User: The target is bacterial methylglyoxal synthase: MDKKKRIALIAHDRRKRDLLEWVSFNLGTLSKHELYATGTTGALLQEKLGLKVHRLKSGPLGGDQQIGAMIAEGKIDVLIFFWDPLEPQAHDVDVKALIRIATVYNIPVAITRSTADFLISSPLMNDVYEKIQIDYEEELERRIRKVVEGEEEET

The starting nanobody, numbered sequentially along its chain, is: QVQLQESGGGLVQAGGSLRLSCAASGNLSGIFMMGWYRQAPGKEREFVAGIYSDGRLRYADSVKGRFTISRDNAKNTVYLQMNSLKPEDTAVYYCAVDKLDDDSPSGLTTYWGQGTQVTVSS

The two are predicted to dock like this:
């Protein structure tokens, strides 16, 4: 990932206060990067902090899915996702989907404010970073070959 | 609750100056930002200037270098010094306070003053 990071910012409604305070405190560092946010979060950050933010769809209109697709396409370098642990059934599928895809592509993820503080303070935020990428595509190709050919091959 | 009292508006010639004041009272815990918005006839309300709880300042591009925001913490009062006024600065100026609110979907509740008219004649 390049020196200028592409950072996705997401918060569930009851976590938006934490995100606002965290973004406000780290404004100097965050303004050096490209920022992406879901529609309501993005509107809030633009209006209240004057940040340049790429606004995606709102969460109910598929904003989380847009971010997940961007992670899969290598268009997001860092995920800041303050999800609401006190409403787990309402958000379980969406939370799991985003954390899963971020894990597959091994991007830095912060789901707590404390983790976000450690992450944004890292010298790596301002440097080129060559992340380790697990070759899940090669593993998947072996499984596809087994299904299509009906045979198993040694790895 | 937060109550806001604006003062200092009026009529001024282009190139002149005005100083707006906004005194805040009530429950002032958890202030995120105090600042000013303006609304010209037929236009949307727009951000002018703000001061954050950590002292950081923000200005709209249209007023940078001409307007200065400041705060008197002892009086819970915010000031807007407006210099080099132009006819396009003519608007109703509103004081605003953003207060942190865990029960709000946005994490903030905004309180507004009644507004004070600023008219800049050419």
């Amino acid at each position: 990932m390049d020196k200028k990071k592409r950072i996705a910012l997401i918060a569930h409604d009851r976590r938006k206060r934490d995100l606002l305070e965290w973004v406000s405190f780290n404004l100097g560092t965050l303004s050096k990067h490209e920022l992406y946010a879901t529609g309501t979060t993005g509107a809030l950050l633009q209006e209240k902090l004057g940040l340049k933010v790429h606004r995606l769809k709102s969460g109910p209109l598929g904003g989380d899915q847009q971010i997940g697709a961007m992670i899969a396409e290598g268009k997001i370098d860092v995920l800041i996702f303050f999800w609401d642990p006190l409403e787990p059934q309402a958000h379980d599928v969406d939370v799991k989907a985003l954390i899963r895809i971020a894990t597959v592509y091994n991007i830095p993820v912060a789901i707590t404010r404390s983790t976000a503080d450690f992450l944004i303070s890292s010298p790596l935020m301002n440097d080129v970073y060559e992340k380790i990428q697990i070759d899940y595509e090669e593993e998947l190709e072996r499984r596809i070959r087994k299904v299509v050919e009906g045979e198993e091959e040694e790895t | 609750q937060v109550q806001l009292q604006e003062s200092g508006g009026g009529l001024v010639q282009a190139g002149g100056s005005l100083r707006l004041s906004c005194a805040a009272s009530g429950n002032l815990s958890g202030i995120f930002m105090m600042g000013w918005y303006r609304q010209a006839p037929g236009k949307e309300r727009e951000f002018v200037a703000g001061i954050y709880s950590d002292g950081r300042l923000r200005y709209a591009d249209s007023v940078k270098g001409r307007f200065t925001i400041s705060r008197d913490n002892a009086k819970n009062t915010v000031y807007l010094q407006m210099n080099s006024l132009k006819p396009e600065d003519t608007a109703v100026y509103y004081c605003a306070v953003d207060k942190l609110d865990d029960d709000s979907p946005s994490g903030l509740t905004t309180y507004w003053g009644q507004g004070t008219q600023v008219t800049v004649s050419s």

Advisor: All structures and effects here are computed predictions, and none is measured in a lab.

User: What do F32E and L100P do to the nanobody?

Advisor: This mutant is expected to be a far weaker binder. In the starting design, F32 in CDR1 rests against the target's S24 and L49, and L100 in CDR3 against its R17 and E21. The mutant has no reliable placement on the target. A charge beside a leucine or a proline constraining the loop could be responsible, but their effects cannot be separated.

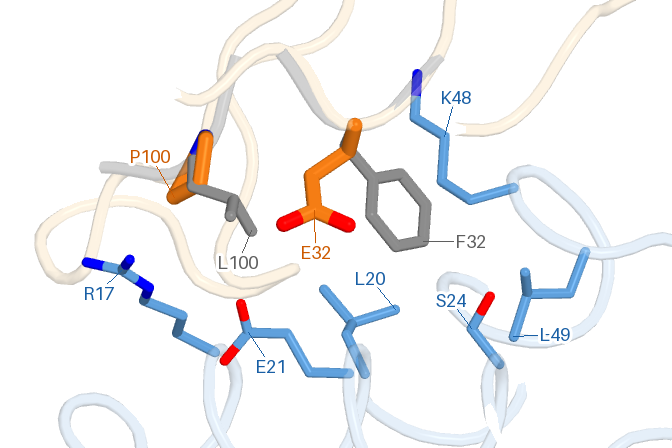
F32E and L100P are overlaid on the earlier pose near target R17, E21, S24 and L49, with old side chains gray, new ones orange and target residues blue. These views use one predicted model apiece and draw its polar contacts as dashes; the text goes by what most predictions agree on, which may be fewer bonds.

User: How about D98W with D102E?

Advisor: The predicted effect is strongly negative. The binder's D98 and D102 form salt bridges with target K48 and R17, respectively, and after the substitutions the binding mode is uncertain. Tryptophan removes a charge and adds bulk, while glutamate holds its charge farther out, so either might upset the pairing.

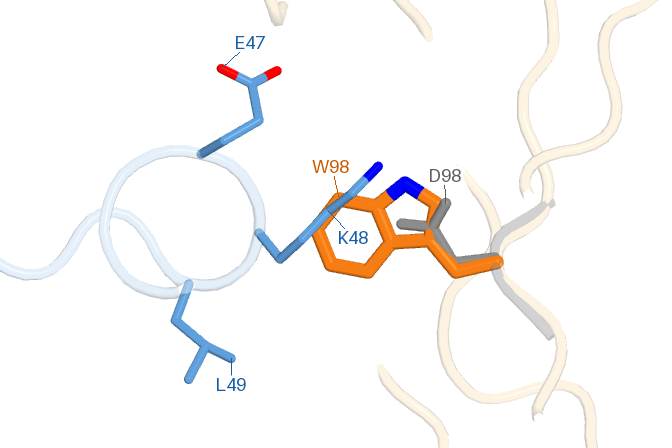
D98W is overlaid on the earlier pose beside target E47, K48 and L49.

User: And Y52F together with L100M?

Advisor: That pair comes out far behind in the prediction. Y52 in CDR2 hydrogen-bonds to the backbone of target K48 and lies against L49. Phenylalanine lacks the hydroxyl for that bond, but methionine also alters the side chain facing target R17 and E21. No dependable complex emerges, and neither substitution can be blamed alone.

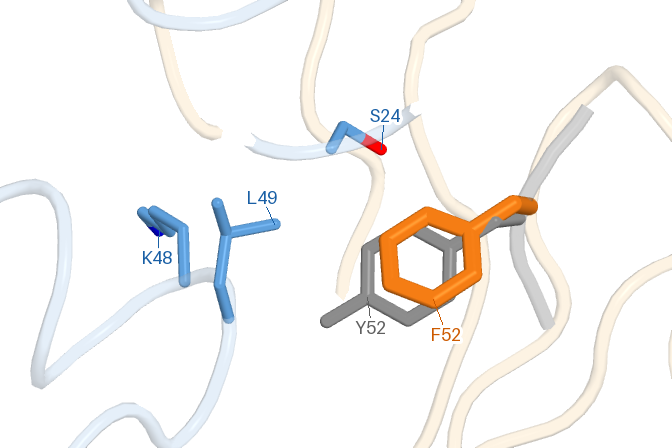
Y52F is shown with target S24, K48 and L49.

User: What does R56Y do by itself?

Advisor: It is expected to reduce affinity sharply. R56 in CDR2 hydrogen-bonds to the side chain and backbone of target S24 and leans on L27. A rigid ring probably cannot reproduce the reach and bonding of arginine, though the mutant's position is too uncertain to show this.

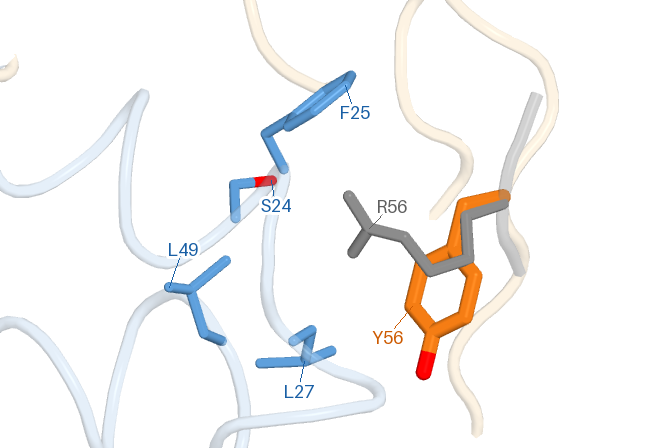
R56Y is overlaid on the earlier pose near target S24, F25 and L27.

User: What about R56K with R58F?

Advisor: This mutant is predicted to bind much more weakly, with no clear docking arrangement. The binder's R58 hydrogen-bonds to the backbone of target E47 and K48 and contacts L49 and G50, where a helix ends. Exposed carbonyls at helix ends suit arginine, whereas phenylalanine has no donor for them. Lysine may also fail to replace R56 at target S24.

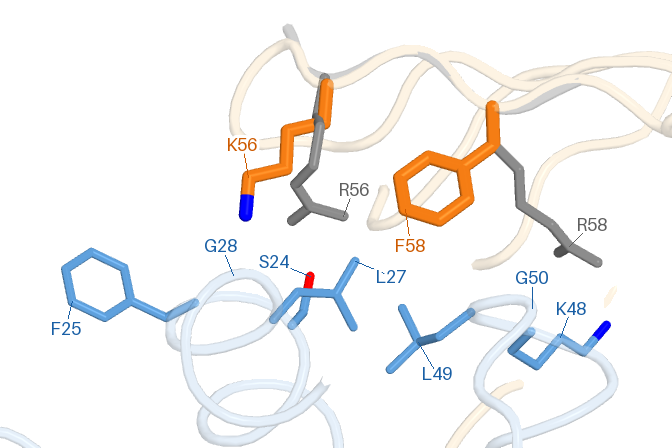
R56K and R58F are overlaid on the earlier pose near target S24, L27, K48 and G50.

User: How does P105N fare?

Advisor: It falls far behind in the prediction, so the starting sequence remains the working design. P105 in CDR3 only grazes target D13 and K16, yet the mutant cannot be placed with confidence. Those contacts do not explain the loss; perhaps proline holds the loop in shape.

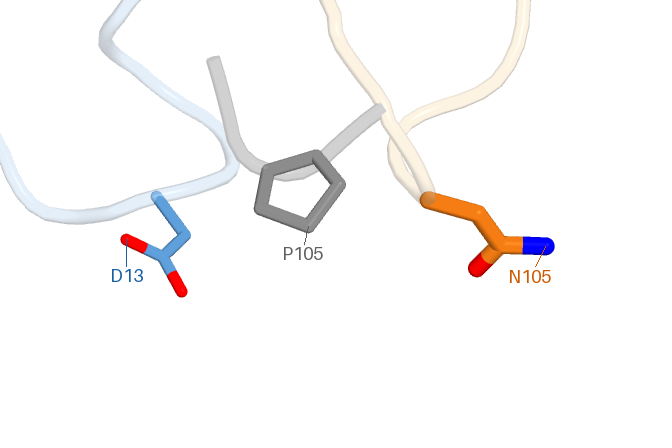
P105N is overlaid on the earlier pose beside target D13.

User: What happens with M33I and L100W?

Advisor: Together they are expected to enhance affinity, and both enter the working design. M33 in CDR1 only brushes target K48, while I33 sits against it. W100 keeps the leucine's contacts with target R17 and E21 and adds L20, although the binder's D102 no longer packs against R17. Fuller coverage of these helical surfaces plausibly helps, but this mutant does not reveal each substitution's share.

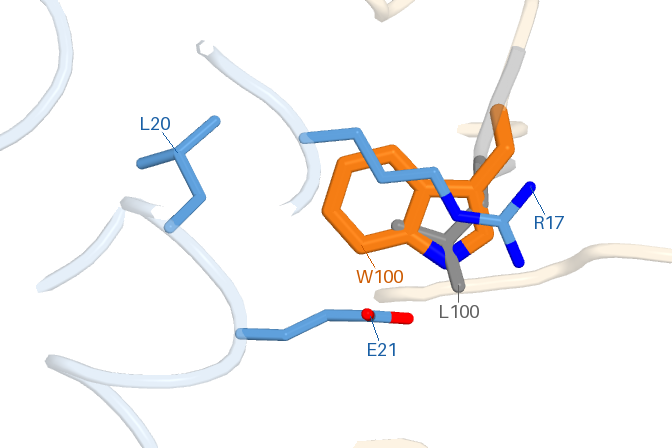
L100W is shown with target R17, L20 and E21.

User: On that background, what does Y52I do?

Advisor: The mutant is predicted to bind more weakly. Isoleucine loses the tyrosine's bond to the target K48 backbone and only skims S24, L27 and L49, suggesting that it is too short. Nearby, the binder's R56 and R58 trade bonds to target S24 and E47 for bonds to the backbone of F25 and L49.

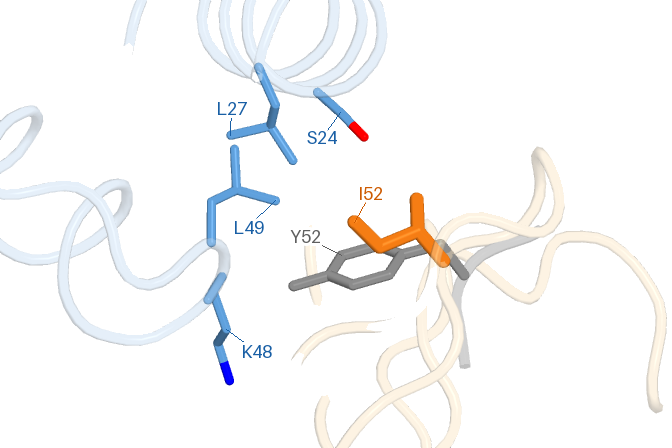
Y52I appears beside target S24, L27, K48 and L49.

User: And G30D?

Advisor: Predicted binding is essentially unchanged, and the working design keeps G30. This CDR1 glycine has no consistent contact with the target, and aspartate just reaches target R17. The opposite charges presumably meet too loosely to matter.

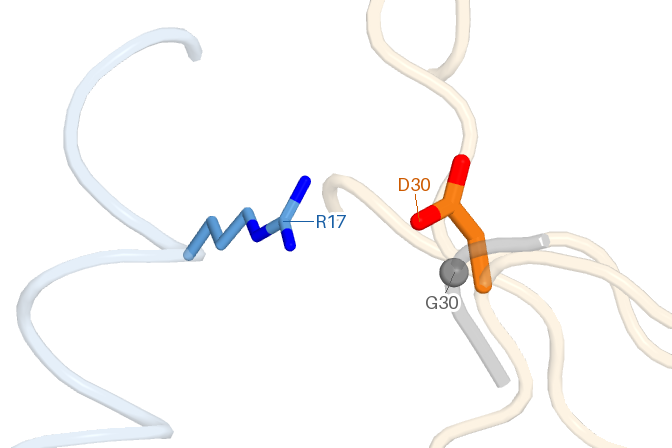
G30D is shown with target R17.

User: What is the effect of Y52D?

Advisor: It is expected to make a much weaker binder. Tyrosine engages the target's K48 backbone and L49, whereas the aspartate mutant finds no convincing pose. A short, charged side chain is probably a poor partner for both a backbone carbonyl and a leucine.

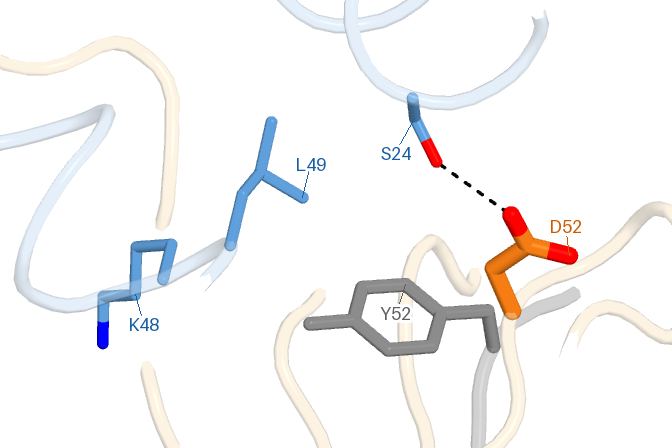
Y52D is drawn with target S24, K48 and L49.

User: How about F32N?

Advisor: The predicted effect is large and negative. The substitution removes the ring that meets target S24 and L49, and the complex becomes poorly defined. Together with the earlier mutant containing F32E, this suggests that the patch prefers a large nonpolar side chain.

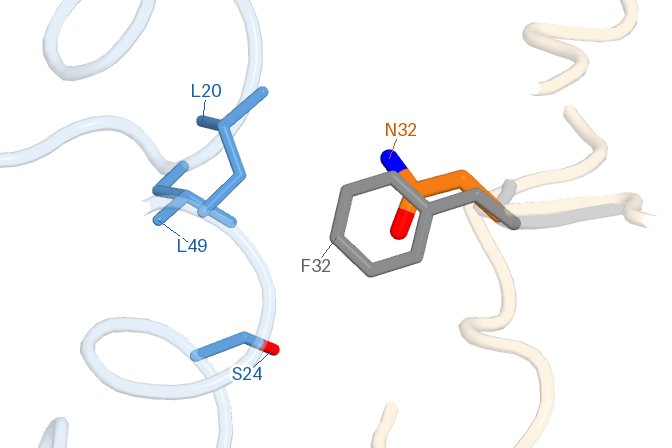
F32N is overlaid on the earlier pose near target L20, S24 and L49.

User: What does D54S do?

Advisor: This mutant is predicted to bind more tightly, and S54 joins I33 and W100 in the working design. D54 in CDR2 makes no lasting contact, but serine hydrogen-bonds to the backbone and side chain of target S24 and rests on F25. A small, neutral hydroxyl may fit where a carboxylate cannot. The binder's F32 also gains contact with target L20 and E21, and its Y52 with S24. In exchange, R56 loses a bond to target S24, R58 its bond to E47, and W100 its packing against E21.

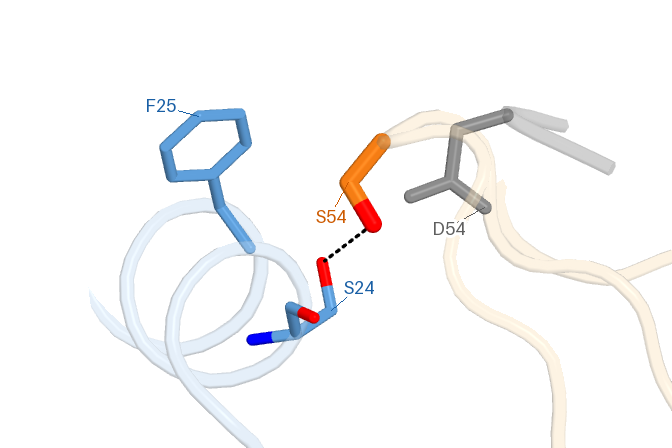
D54S is shown with target S24 and F25.

User: From there, how does Y52M compare?

Advisor: It comes out behind in the prediction. Methionine still lies against target S24, L27 and L49, but loses the tyrosine's packing and backbone bond with K48. The binder's S53 and S54 also lose bonds to target E21 and S24, respectively. Nonpolar contact alone seems insufficient here.

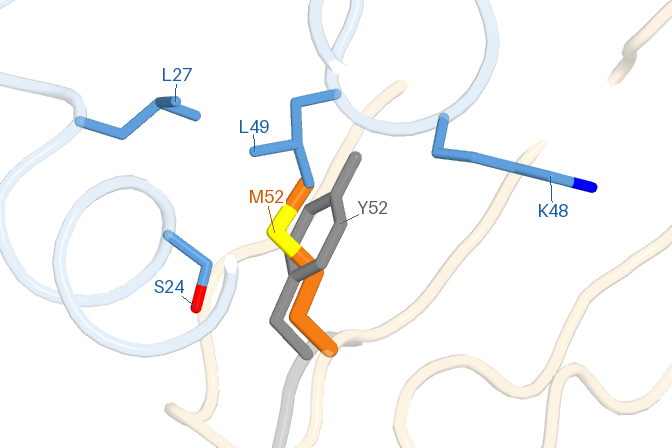
Y52M appears with target S24, L27, K48 and L49.

User: And Y52W combined with D98Y?

Advisor: The pair is expected to reduce affinity greatly, and the nanobody shifts on the target. W52 contacts target S24 and F25 and leaves K48, while Y98 rests on L49 in place of the salt bridge to K48. The binder's R56 gains a salt bridge to target D117, but its F32 and I33 lose packing. Releasing target K48 is a likely cause, to which either substitution could contribute.

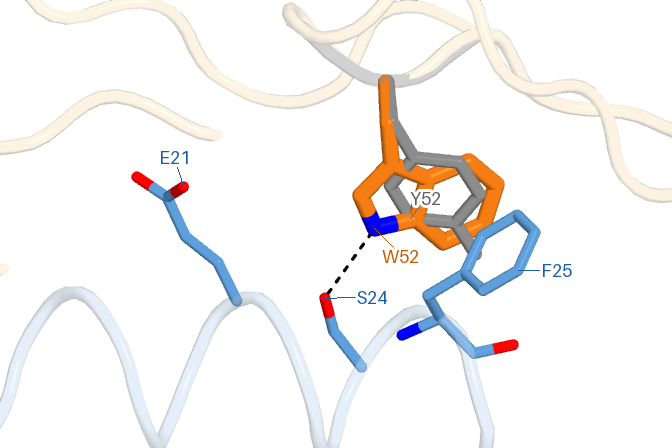
Y52W is shown near target E21, S24 and F25, with the old binder overlaid on the new pose.

User: What about W100L?

Advisor: Restoring leucine gives a mutant predicted to bind far more weakly. W100 lies against target R17 and L20 and hydrogen-bonds to E21. Leucine touches R17 and E21 but lacks both the L20 contact and the bond, and the binder's Y52 and S53 lose contacts too. This isolates the value of tryptophan in the working design, probably because it combines a broad ring with an NH donor.

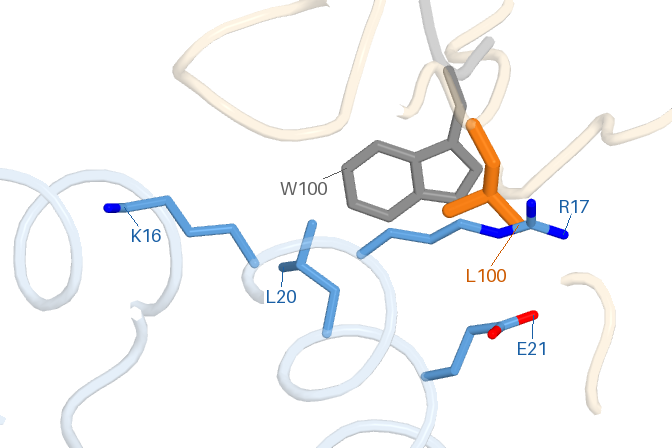
W100L is drawn with target K16, R17, L20 and E21.

User: How does Y52T fare?

Advisor: It is expected to be a weaker binder, so Y52 stays. Threonine hydrogen-bonds to target S24 but gives up the tyrosine's packing and its bond to the K48 backbone. The binder's S53 and S54 each lose a bond as well. A hydroxyl apparently needs the ring's reach to serve here.

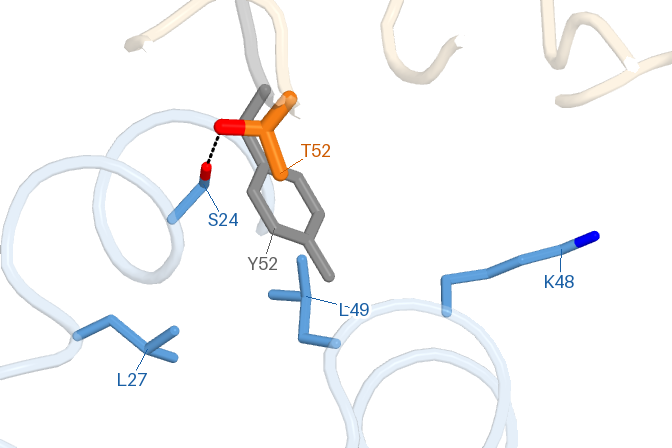
Y52T is shown with target S24, L27, K48 and L49.

User: Which design is best overall?

Advisor: The one carrying M33I, D54S and L100W comes out far ahead of the start in the prediction, with moderate confidence in its modelled interface. Its sequence is: QVQLQESGGGLVQAGGSLRLSCAASGNLSGIFIMGWYRQAPGKEREFVAGIYSSGRLRYADSVKGRFTISRDNAKNTVYLQMNSLKPEDTAVYYCAVDKWDDDSPSGLTTYWGQGTQVTVSS

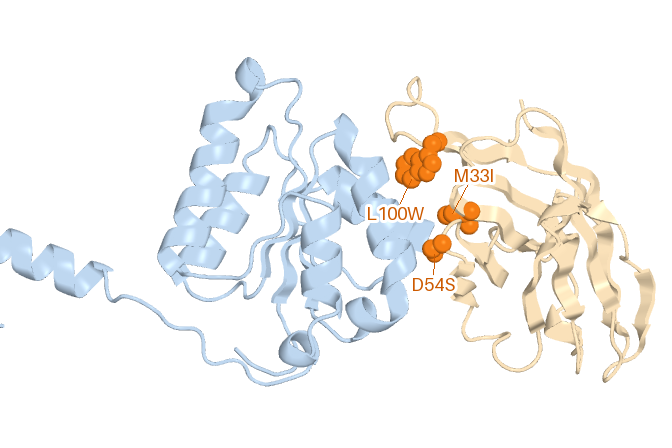
The whole complex shows the target in pale blue and the binder in pale orange, with I33, S54 and W100 as orange spheres.

User: What does this target want from a binder?

Advisor: The predictions favor covering two helical stretches with aromatic side chains and well-placed hydrogen bonds. Along target R17 to L27, they favor a binder with tryptophan at 100, a nonpolar ring at 32, small hydroxyls at 53 and 54, and arginine at 56. Around target K48 and L49, they favor tyrosine at 52, which both packs and bonds to the backbone. The binder's R58 adds another backbone bond and D98 a salt bridge, while I33 and L108 pack against target K48 and T110 hydrogen-bonds to it, though none of these five is tested alone.

The predictions argue against replacing the binder's Y52, making position 32 polar, shrinking W100 to leucine or putting tyrosine at 56. They also favor keeping P105, a reminder that a residue with little target contact is not necessarily free to change.